A leucine on an exposed helix sits in the middle of this site on the mitotic spindle assembly checkpoint protein MAD2B, with small nonpolar residues beside it and lysines and arginines nearby. The binder is a nanobody (VHH). All structures and outcomes here are computed: they reflect the predicted quality of the interface, and no experiment backs them.

Target sequence: MNTGEINKTAVGSDIFAEFLETSIHLILYNRLLYPPGVFERRKKYNVPVQMCLHPDVNGYISKVIGGVKDMVARGDVSMVTMVVLDQAQNPLERFVFELGKPTENERDDQYMFRLEDALRAFLLKLSVADSLLKPLPEDCSWAVHVHTRESTADKFIQTQSVQDFTWVPADEKQTTLRNASLLPLKTADTALLKMQMFVEESSLKDQT

Starting nanobody: EVQLVESGGGLVQAGGSLRLSCVASGIDLPLHLLAWYRQPPGNERDWVATIVGDRTVYADSVKGRFTVSRDNAKNTLYLQMNSLEPEDTATYYCWDFDYDIWGQGTLVTVSS

Here is the predicted structure of the unmutated complex.
């Protein structure tokens, strides 16, 4: 039987995965986690964005996104975060992508166009967040955490290492920021994707 | 209450220029994402340009001809439109992404 009809959950997970990948690369660029020279300009949703071309970094991101996409497609993910860590591995910033179940409202005839407008706005707000955040110290690192719906204890998972993409429990010291200020970016609720994005910034960055 | 009011539309000859204004009331936050959209007669509303902070992004069809700017002291968004073409004929709307509100629009007609 022809499968020309679109599965909204699968389309939603594909779209989120692409958006998340774009966002990670953009955050790496905007927050200066890698030298600007390893990035190349691209366009997504008619917005200039940056893509890291370093094979190891790009390869790692692609593998993480693949795992996240599979988990999202199964309905297993409530939240994905990108955490920025100082040299002592203290979390300084968390870029939070919180997922909900899309509204299945009846009169959503042009949801693809409304979704594209929302994704464009998310990327633009993310780009501006850089000017709202305090500078990072030198030599920060980063990780991606996934909060699964199968975890009843607010458990986050991450890949074991940059060379081993087995998913293991995340370091609990890095999954929350104490005394963090919150920078809300946007919430969108469309037929394909319900998402809230915000940034948490640690008070540890006030040490200048 | 947040309110957006556009003005500055009118009739202009091809090749001419217009400057549109969007006055925002009730917004104290300079970091709102603001955008211009346009709706040509009988067509859907199209994105034109966005400004947030000091960053601007343009649709390909207007890049190089249109410039968006913001005067934070007057809480006003501007769209400078140069080298106007008949295809630019539309009702122009400003939009605040953060509050998801629209102005009532201002009509621009470009005659050949």
């Amino acid at each position: 039987m022809n499968t020309g009809e679109i599965n909204k959950t699968a389309v939603g997970s594909d779209i989120f995965a692409e958006f998340l990948e774009t966002s990670i690369h953009l955050i790496l660029y905007n927050r200066l986690l890698y030298p600007p020279g390893v990035f190349e300009r691209r366009k997504k949703y008619n917005v200039p964005v940056q893509m890291c071309l370093h094979p190891d970094v790009n390869g790692y991101i692609s593998k993480v996104i693949g795992g996240v996409k599979d988990m999202v497609a199964r309905g297993d993910v409530s939240m994905v975060t990108m955490v920025v860590l100082d040299q002592a591995q203290n979390p300084l910033e968390r870029f939070v992508f919180e997922l909900g179940k899309p509204t299945e409202n009846e009169r959503d005839d042009q949801y693809m166009f409304r979704l594209e407008d929302a994704l464009r706005a998310f990327l633009l707000k993310l780009s501006v967040a850089d000017s709202l955040l305090k500078p990072l110290p030198e030599d920060c690192s980063w990780a991606v955490h996934v909060h699964t719906r199968e975890s009843t204890a607010d458990k986050f998972i991450q890949t074991q290492s940059v060379q081993d993409f087995t998913w293991v429990p995340a370091d609990e010291k890095q999954t929350t920021l104490r005394n963090a200020s919150l920078l809300p970016l946007k919430t969108a609720d469309t037929a394909l994707l319900k998402m809230q994005m915000f940034v948490e910034e640690s008070s540890l960055k006030d040490q200048t | 209450e947040v309110q957006l009011v556009e003005s500055g539309g009118g009739l202009v000859q091809a090749g001419g220029s217009l400057r549109l204004s969007c006055v925002a009331s009730g917004i104290d936050l300079p970091l709102h994402l603001l955008a211009w959209y346009r709706q040509p007669p009988g067509n859907e509303r199209d994105w034109v340009a966005t400004i947030v902070g000091d960053r601007t992004v343009y649709a390909d069809s207007v890049k190089g001809r249109f410039t968006v700017s913001r005067d934070n002291a007057k809480n006003t968004l501007y769209l400078q439109m140069n080298s106007l073409e008949p295809e630019d004929t539309a009702t122009y709307y400003c939009w605040d992404f953060d509050y998801d509100i629209w102005g009532q629009g201002t009509l621009v007609t470009v005659s050949s």

Numbering runs sequentially along each chain and follows no antibody scheme. The central leucine is the target's Leu124, initially covered by the binder's Leu33 in CDR1 and Thr50, Val52 and Val57 in CDR2. From CDR3, Phe97 and Asp98 face the target's Lys125, and Phe97 also meets its Lys186. Each variant is made from the template, the best design so far, and judged against it.

## Val52→Ala

In complex with the target, the CDR2 swap Val52→Ala is predicted to be affinity-reducing. The valine rests against the target's Leu124 and Val128, whereas the alanine variant has no reliable docked position. Removing two methyl groups probably leaves this nonpolar patch poorly covered. Val52 stays.

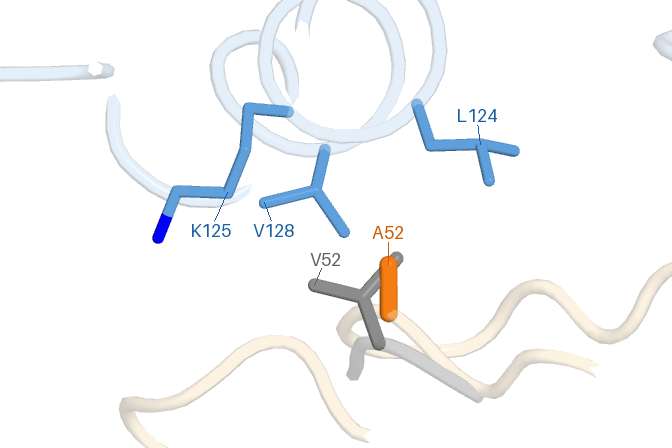
Val52→Ala overlaid on the template's pose, with the old side chain gray, the new one orange, and target residues Leu124, Lys125 and Val128 blue. These views use one predicted model apiece and draw its polar contacts as dashes; a bond that most other predictions lack is treated as absent in the text.

## Phe97→Leu

Phe97→Leu in CDR3, compared with the template, is predicted to enhance affinity greatly. The phenylalanine lies against the target's Ala121, Lys125 and Lys186. Leucine gives up that packing but keeps the backbone hydrogen bond to Lys186, which now also touches the binder's Leu33 and forms a salt bridge with its Asp98. The smaller side chain may let these neighbours settle closer to the lysine. This variant becomes the template.

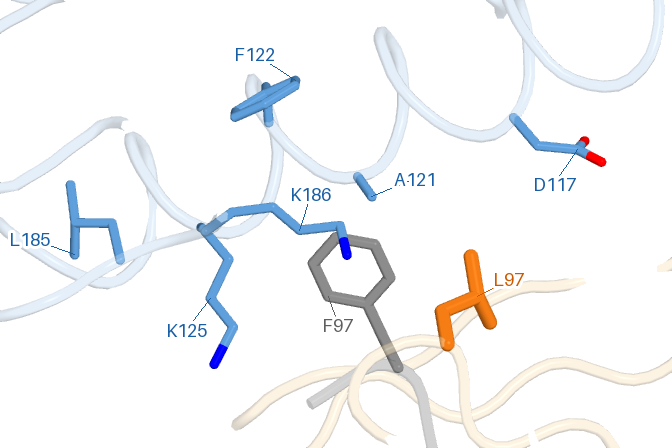
Phe97→Leu beside the target's Ala121, Lys125 and Lys186.

## Gly53→Lys

Against the template, Gly53→Lys in CDR2 is predicted to leave the nanobody a far poorer binder. The glycine has no stable contact with the target, and the lysine variant cannot be placed with confidence, so contacts do not explain the loss. A long, positive side chain may be awkward in this version of the loop, which already carries Arg55. The swap is dropped.

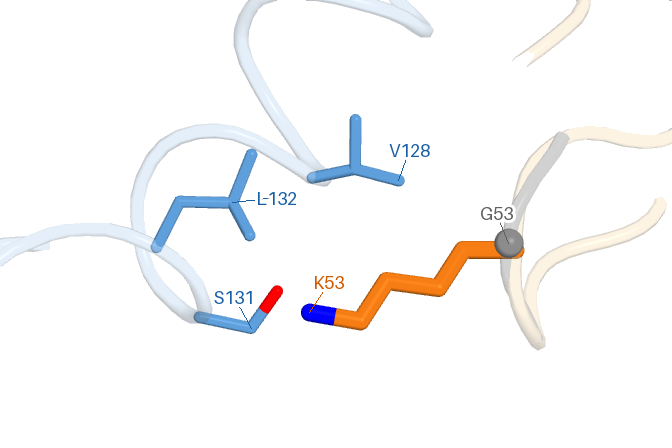
Gly53→Lys overlaid on the template's pose, near the target's Val128, Ser131 and Leu132.

## Thr50→Trp, Val52→Leu and Arg55→Trp

Together, the CDR2 swaps Thr50→Trp, Val52→Leu and Arg55→Trp are modelled as a strongly affinity-reducing change. In the template these positions cover the target's Leu124, Ser127 and Val128, and the binder's Arg55 hydrogen-bonds to the backbone of that serine. The variant yields no dependable complex. The added bulk may be too much against the helix, though no single swap can be blamed. None is kept.

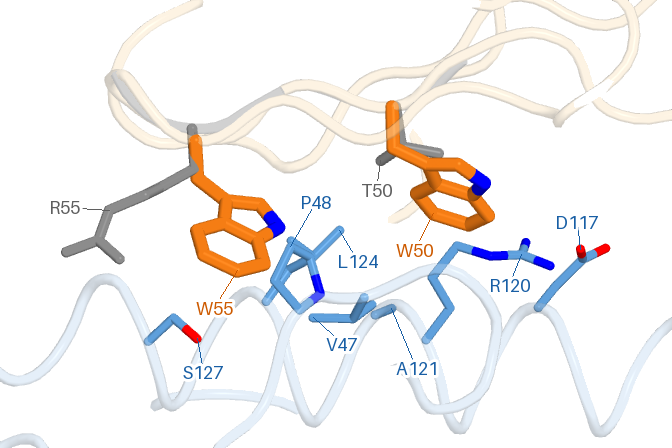
Arg55→Trp and Thr50→Trp overlaid on the template's pose, with the target's Arg120, Leu124 and Ser127.

## Asp98→Tyr

Compared with the template, Asp98→Tyr in CDR3 is predicted to reduce affinity sharply. The aspartate forms salt bridges with the target's Lys125 and Lys186, and with tyrosine the docking becomes uncertain. A neutral ring cannot supply the same charge pairing, which is the likely cause. Asp98 stays.

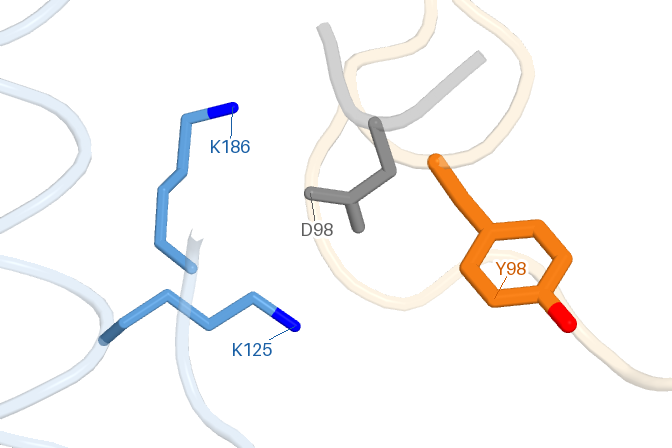
Asp98→Tyr overlaid on the template's pose, beside the target's Lys125 and Lys186.

## Val57→Met

Val57→Met in CDR2 is expected to make a much poorer binder than the template. The valine sits against the target's Val47 and Leu124, spanning a strand and the helix. No convincing pose emerges with methionine. It is also nonpolar, but its longer, flexible chain may fit badly where a compact branch lies. The template is unchanged.

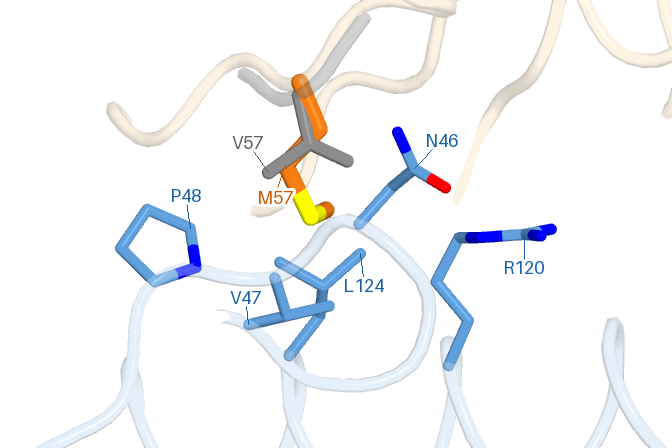
Val57→Met overlaid on the template's pose, among the target's Val47, Pro48, Arg120 and Leu124.

## Val52→Pro

In the computed complex, Val52→Pro is a strongly affinity-reducing change. The template's CDR2 valine covers the target's Leu124 and Val128, while the proline variant has no trustworthy placement. Proline removes a backbone NH and restricts the chain, so it may distort the loop as well as losing the valine's packing. That would fit a larger predicted penalty than alanine's. Val52 is retained.

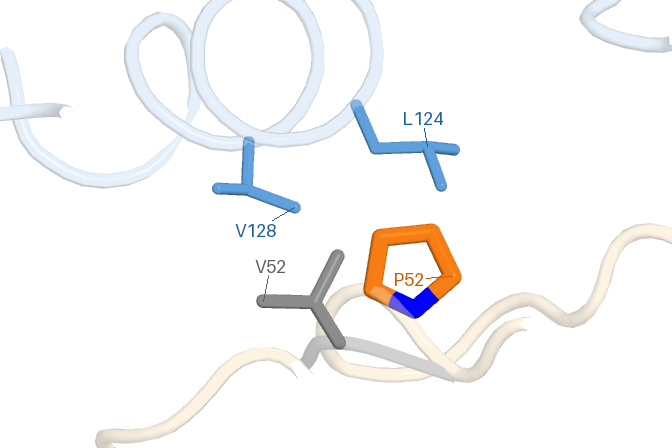
Val52→Pro overlaid on the template's pose, facing the target's Leu124 and Val128.

## Val57→Ala, Leu97→Tyr and Asp98→Tyr

Val57→Ala in CDR2, with Leu97→Tyr and Asp98→Tyr in CDR3, is predicted to reduce affinity greatly relative to the template. Beforehand, Val57 touches the target's Val47 and Leu124, the backbone of Leu97 bonds to target Lys186, and Asp98 pairs with target Lys125 and Lys186. Afterwards the binding mode is unclear. Asp98→Tyr is damaging alone and could suffice here, so little can be inferred about its companions. All three are dropped.

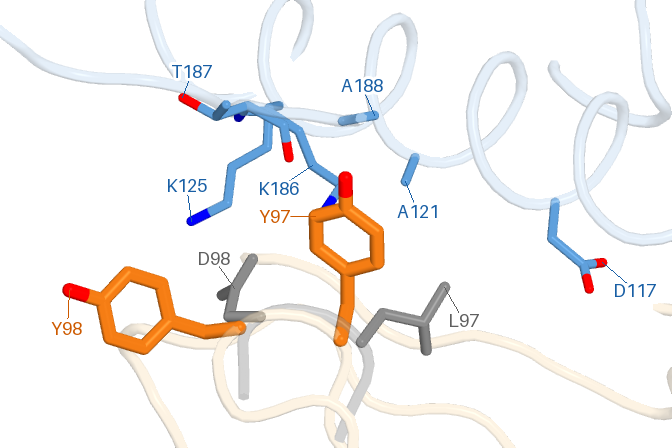
Leu97→Tyr and Asp98→Tyr overlaid on the template's pose, near the target's Ala121, Lys125 and Lys186.

## Leu33→Ile

Against the template, Leu33→Ile in CDR1 is predicted to give a far poorer binder. The leucine nestles among the target's Ala121, Leu124, Lys125 and Lys186, and its isomer fails to dock reliably. Isoleucine has the same size but branches nearer the backbone, which suggests that shape matters here beyond hydrophobicity. Leu33 stays.

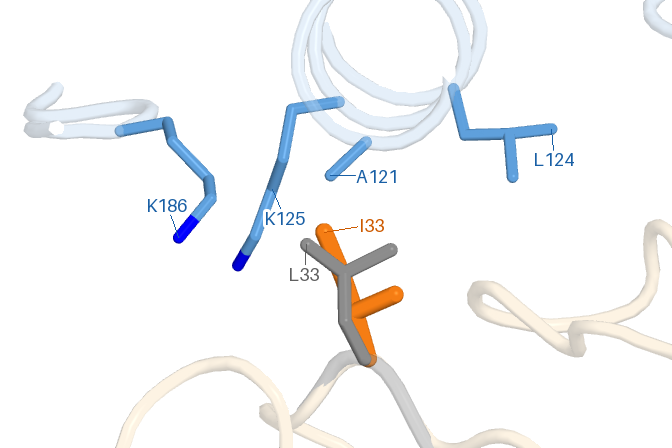
Leu33→Ile overlaid on the template's pose, among the target's Ala121, Leu124, Lys125 and Lys186.

## Gly53→Lys, Arg55→Ile and Tyr58→Ser

The CDR2 combination of Gly53→Lys, Arg55→Ile and Tyr58→Ser is predicted to be affinity-enhancing. Lys53 gains a hydrogen bond to the target's Ser131. Ile55 loses the arginine's hydrogen bond but still lies against the target's Ser127 and Val128. Ser58 keeps the bond to target Asn46, made through the backbone. The binder's Asp98 loses its salt bridge to target Lys186.

Gly53→Lys alone fares very badly, so its effect depends on its company. Removing Arg55's positive charge may make room for the lysine's, but no variant isolates this. All three swaps enter the template.

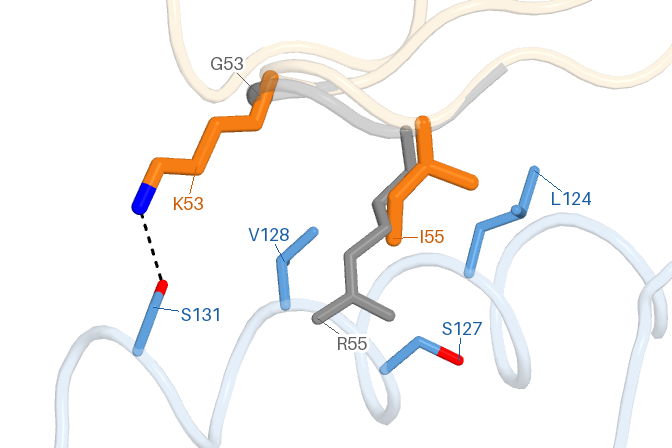
Arg55→Ile and Gly53→Lys along the target's Leu124, Ser127, Val128 and Ser131.

## Asp100→Ser

Asp100→Ser in CDR3, compared with the template, is predicted to roughly preserve affinity. Neither residue holds a lasting contact with the target, so this negative charge, unlike that of the binder's Asp98, seems to contribute little. The template keeps Asp100.

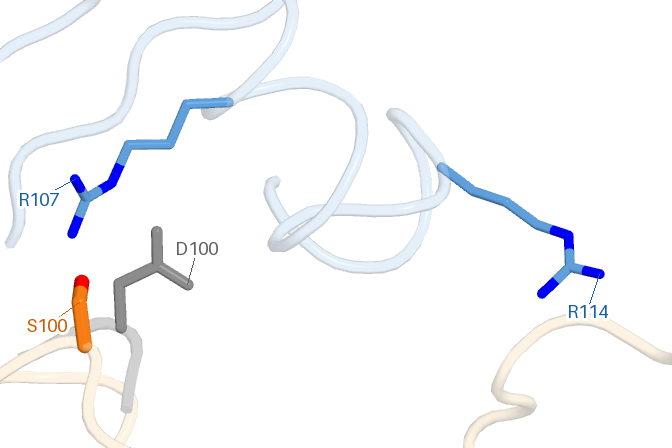
Asp100→Ser with the target's Arg107 and Arg114.

## Leu29→Ile, Lys53→Ala and Ile55→Val

Leu29→Ile in CDR1, with Lys53→Ala and Ile55→Val in CDR2, is predicted to leave a much poorer binder than the template. Position 29 makes no consistent contact either way. Ala53 loses the hydrogen bond to target Ser131 and only grazes target Val128. Where Ile55 rests on the target's Ser127 and Val128, valine merely brushes Leu124 and Val128. Shortening both side chains plausibly loosens CDR2's hold on the helix, although an indirect effect of Ile29 cannot be excluded. The variant is set aside.

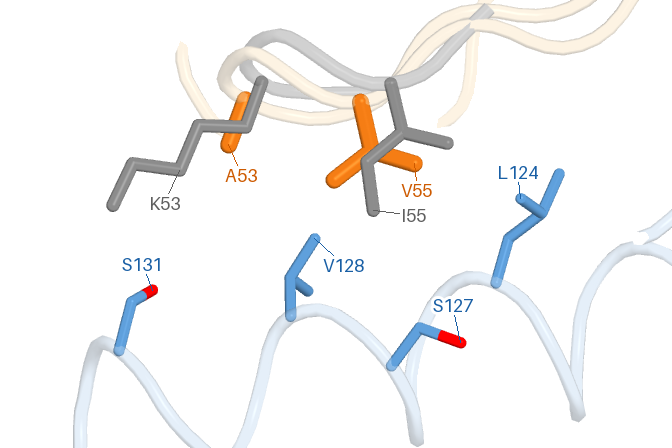
Ile55→Val and Lys53→Ala beside the target's Leu124, Ser127, Val128 and Ser131.

## Thr50→Val

For the bound nanobody, Thr50→Val in CDR2 is computed to be strongly affinity-reducing. Threonine contacts the target's Leu124, and the valine variant finds no well-defined pose. That contact does not explain the result, since valine is similar in shape and should suit a leucine neighbour. The hydroxyl may support the binder's local structure. Thr50 stays.

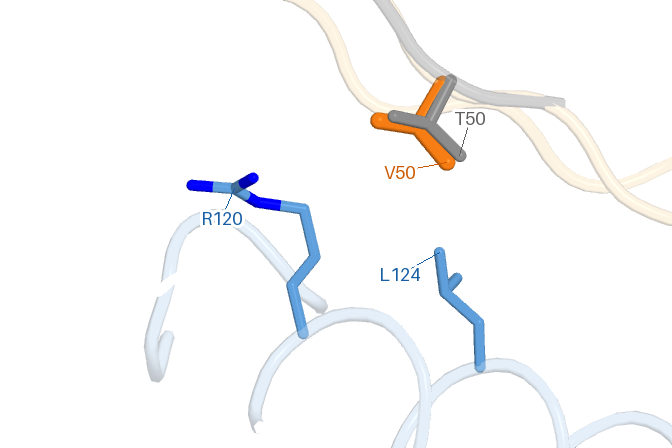
Thr50→Val overlaid on the template's pose, next to the target's Arg120 and Leu124.

## Leu97→Asp

Compared with the template, Leu97→Asp in CDR3 is predicted to enhance affinity. In place of leucine's backbone hydrogen bond to the target's Lys186, aspartate packs against that lysine and forms a salt bridge with it. The binder's Tyr37 and Trp102 also gain contact with target Phe113. A short acid probably suits this spot because it supplies the lysine with the countercharge that the binder's Asp98 no longer provides. Asp97 joins the template.

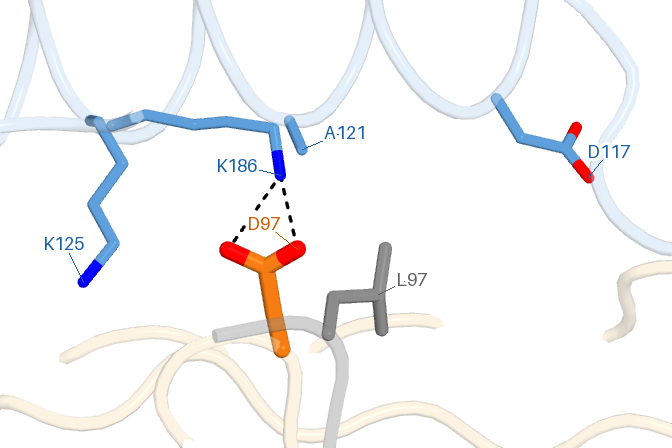
Leu97→Asp among the target's Asp117, Ala121, Lys125 and Lys186.

## Pro30→Glu

Against the template, Pro30→Glu in CDR1 is predicted to leave binding about unchanged. Neither residue engages the target steadily. Elsewhere, the binder's Asp97 gains a salt bridge to target Lys125, while its Val52 and Val57 lose contact with target Val128 and Leu124, respectively. These shifts may offset each other. Pro30 stays.

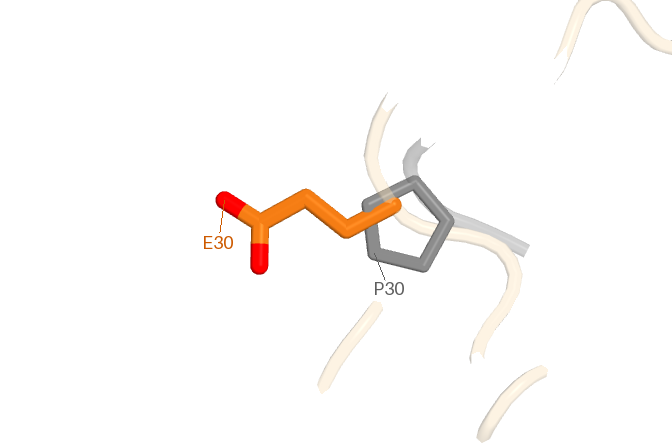
Pro30→Glu, with no target residue close enough to be drawn.

## The resulting design

The best design overall is the Leu97→Asp variant, which differs from the start by Gly53→Lys, Arg55→Ile, Tyr58→Ser and Phe97→Asp. It is predicted to bind far better than the starting nanobody, with a confidently modelled interface.

Final sequence: EVQLVESGGGLVQAGGSLRLSCVASGIDLPLHLLAWYRQPPGNERDWVATIVKDITVSADSVKGRFTVSRDNAKNTLYLQMNSLEPEDTATYYCWDDDYDIWGQGTLVTVSS

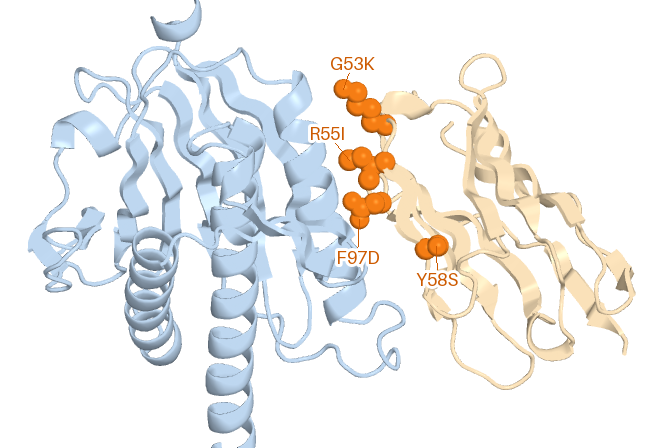
The whole final complex, with the target pale blue, the binder pale orange and side chains that differ from the start shown as orange spheres.

## What the target wants

The predictions favor a closely fitted cover over the target's Leu124, made of the binder's Leu33, Thr50, Val52 and Val57. Every single swap tried at these positions lowers predicted affinity. Farther along the helix, they favor Lys53 reaching target Ser131 when accompanied by Ile55 and Ser58. These are best carried as a set, even though Ile55 is not among the final model's contacts.

Opposite the target's Lys125 and Lys186, the preferred side chains are short acids, Asp98 and Asp97. Around this core, the binder's Tyr37, Trp95 and Trp102 meet target Phe113, Trp47 lies on target Asn46 and Arg120, Glu44 and Asp46 pair with target Arg114, and Asp60 pairs with target Lys43. No swap tests these outer contacts. Binder positions 30 and 100 each tolerate the one swap tried.

The predictions argue against trimming or reshaping the Leu124 cover, even conservatively, loading CDR2 with bulky rings, replacing Asp98 with a neutral aromatic, and adding Lys53 on its own.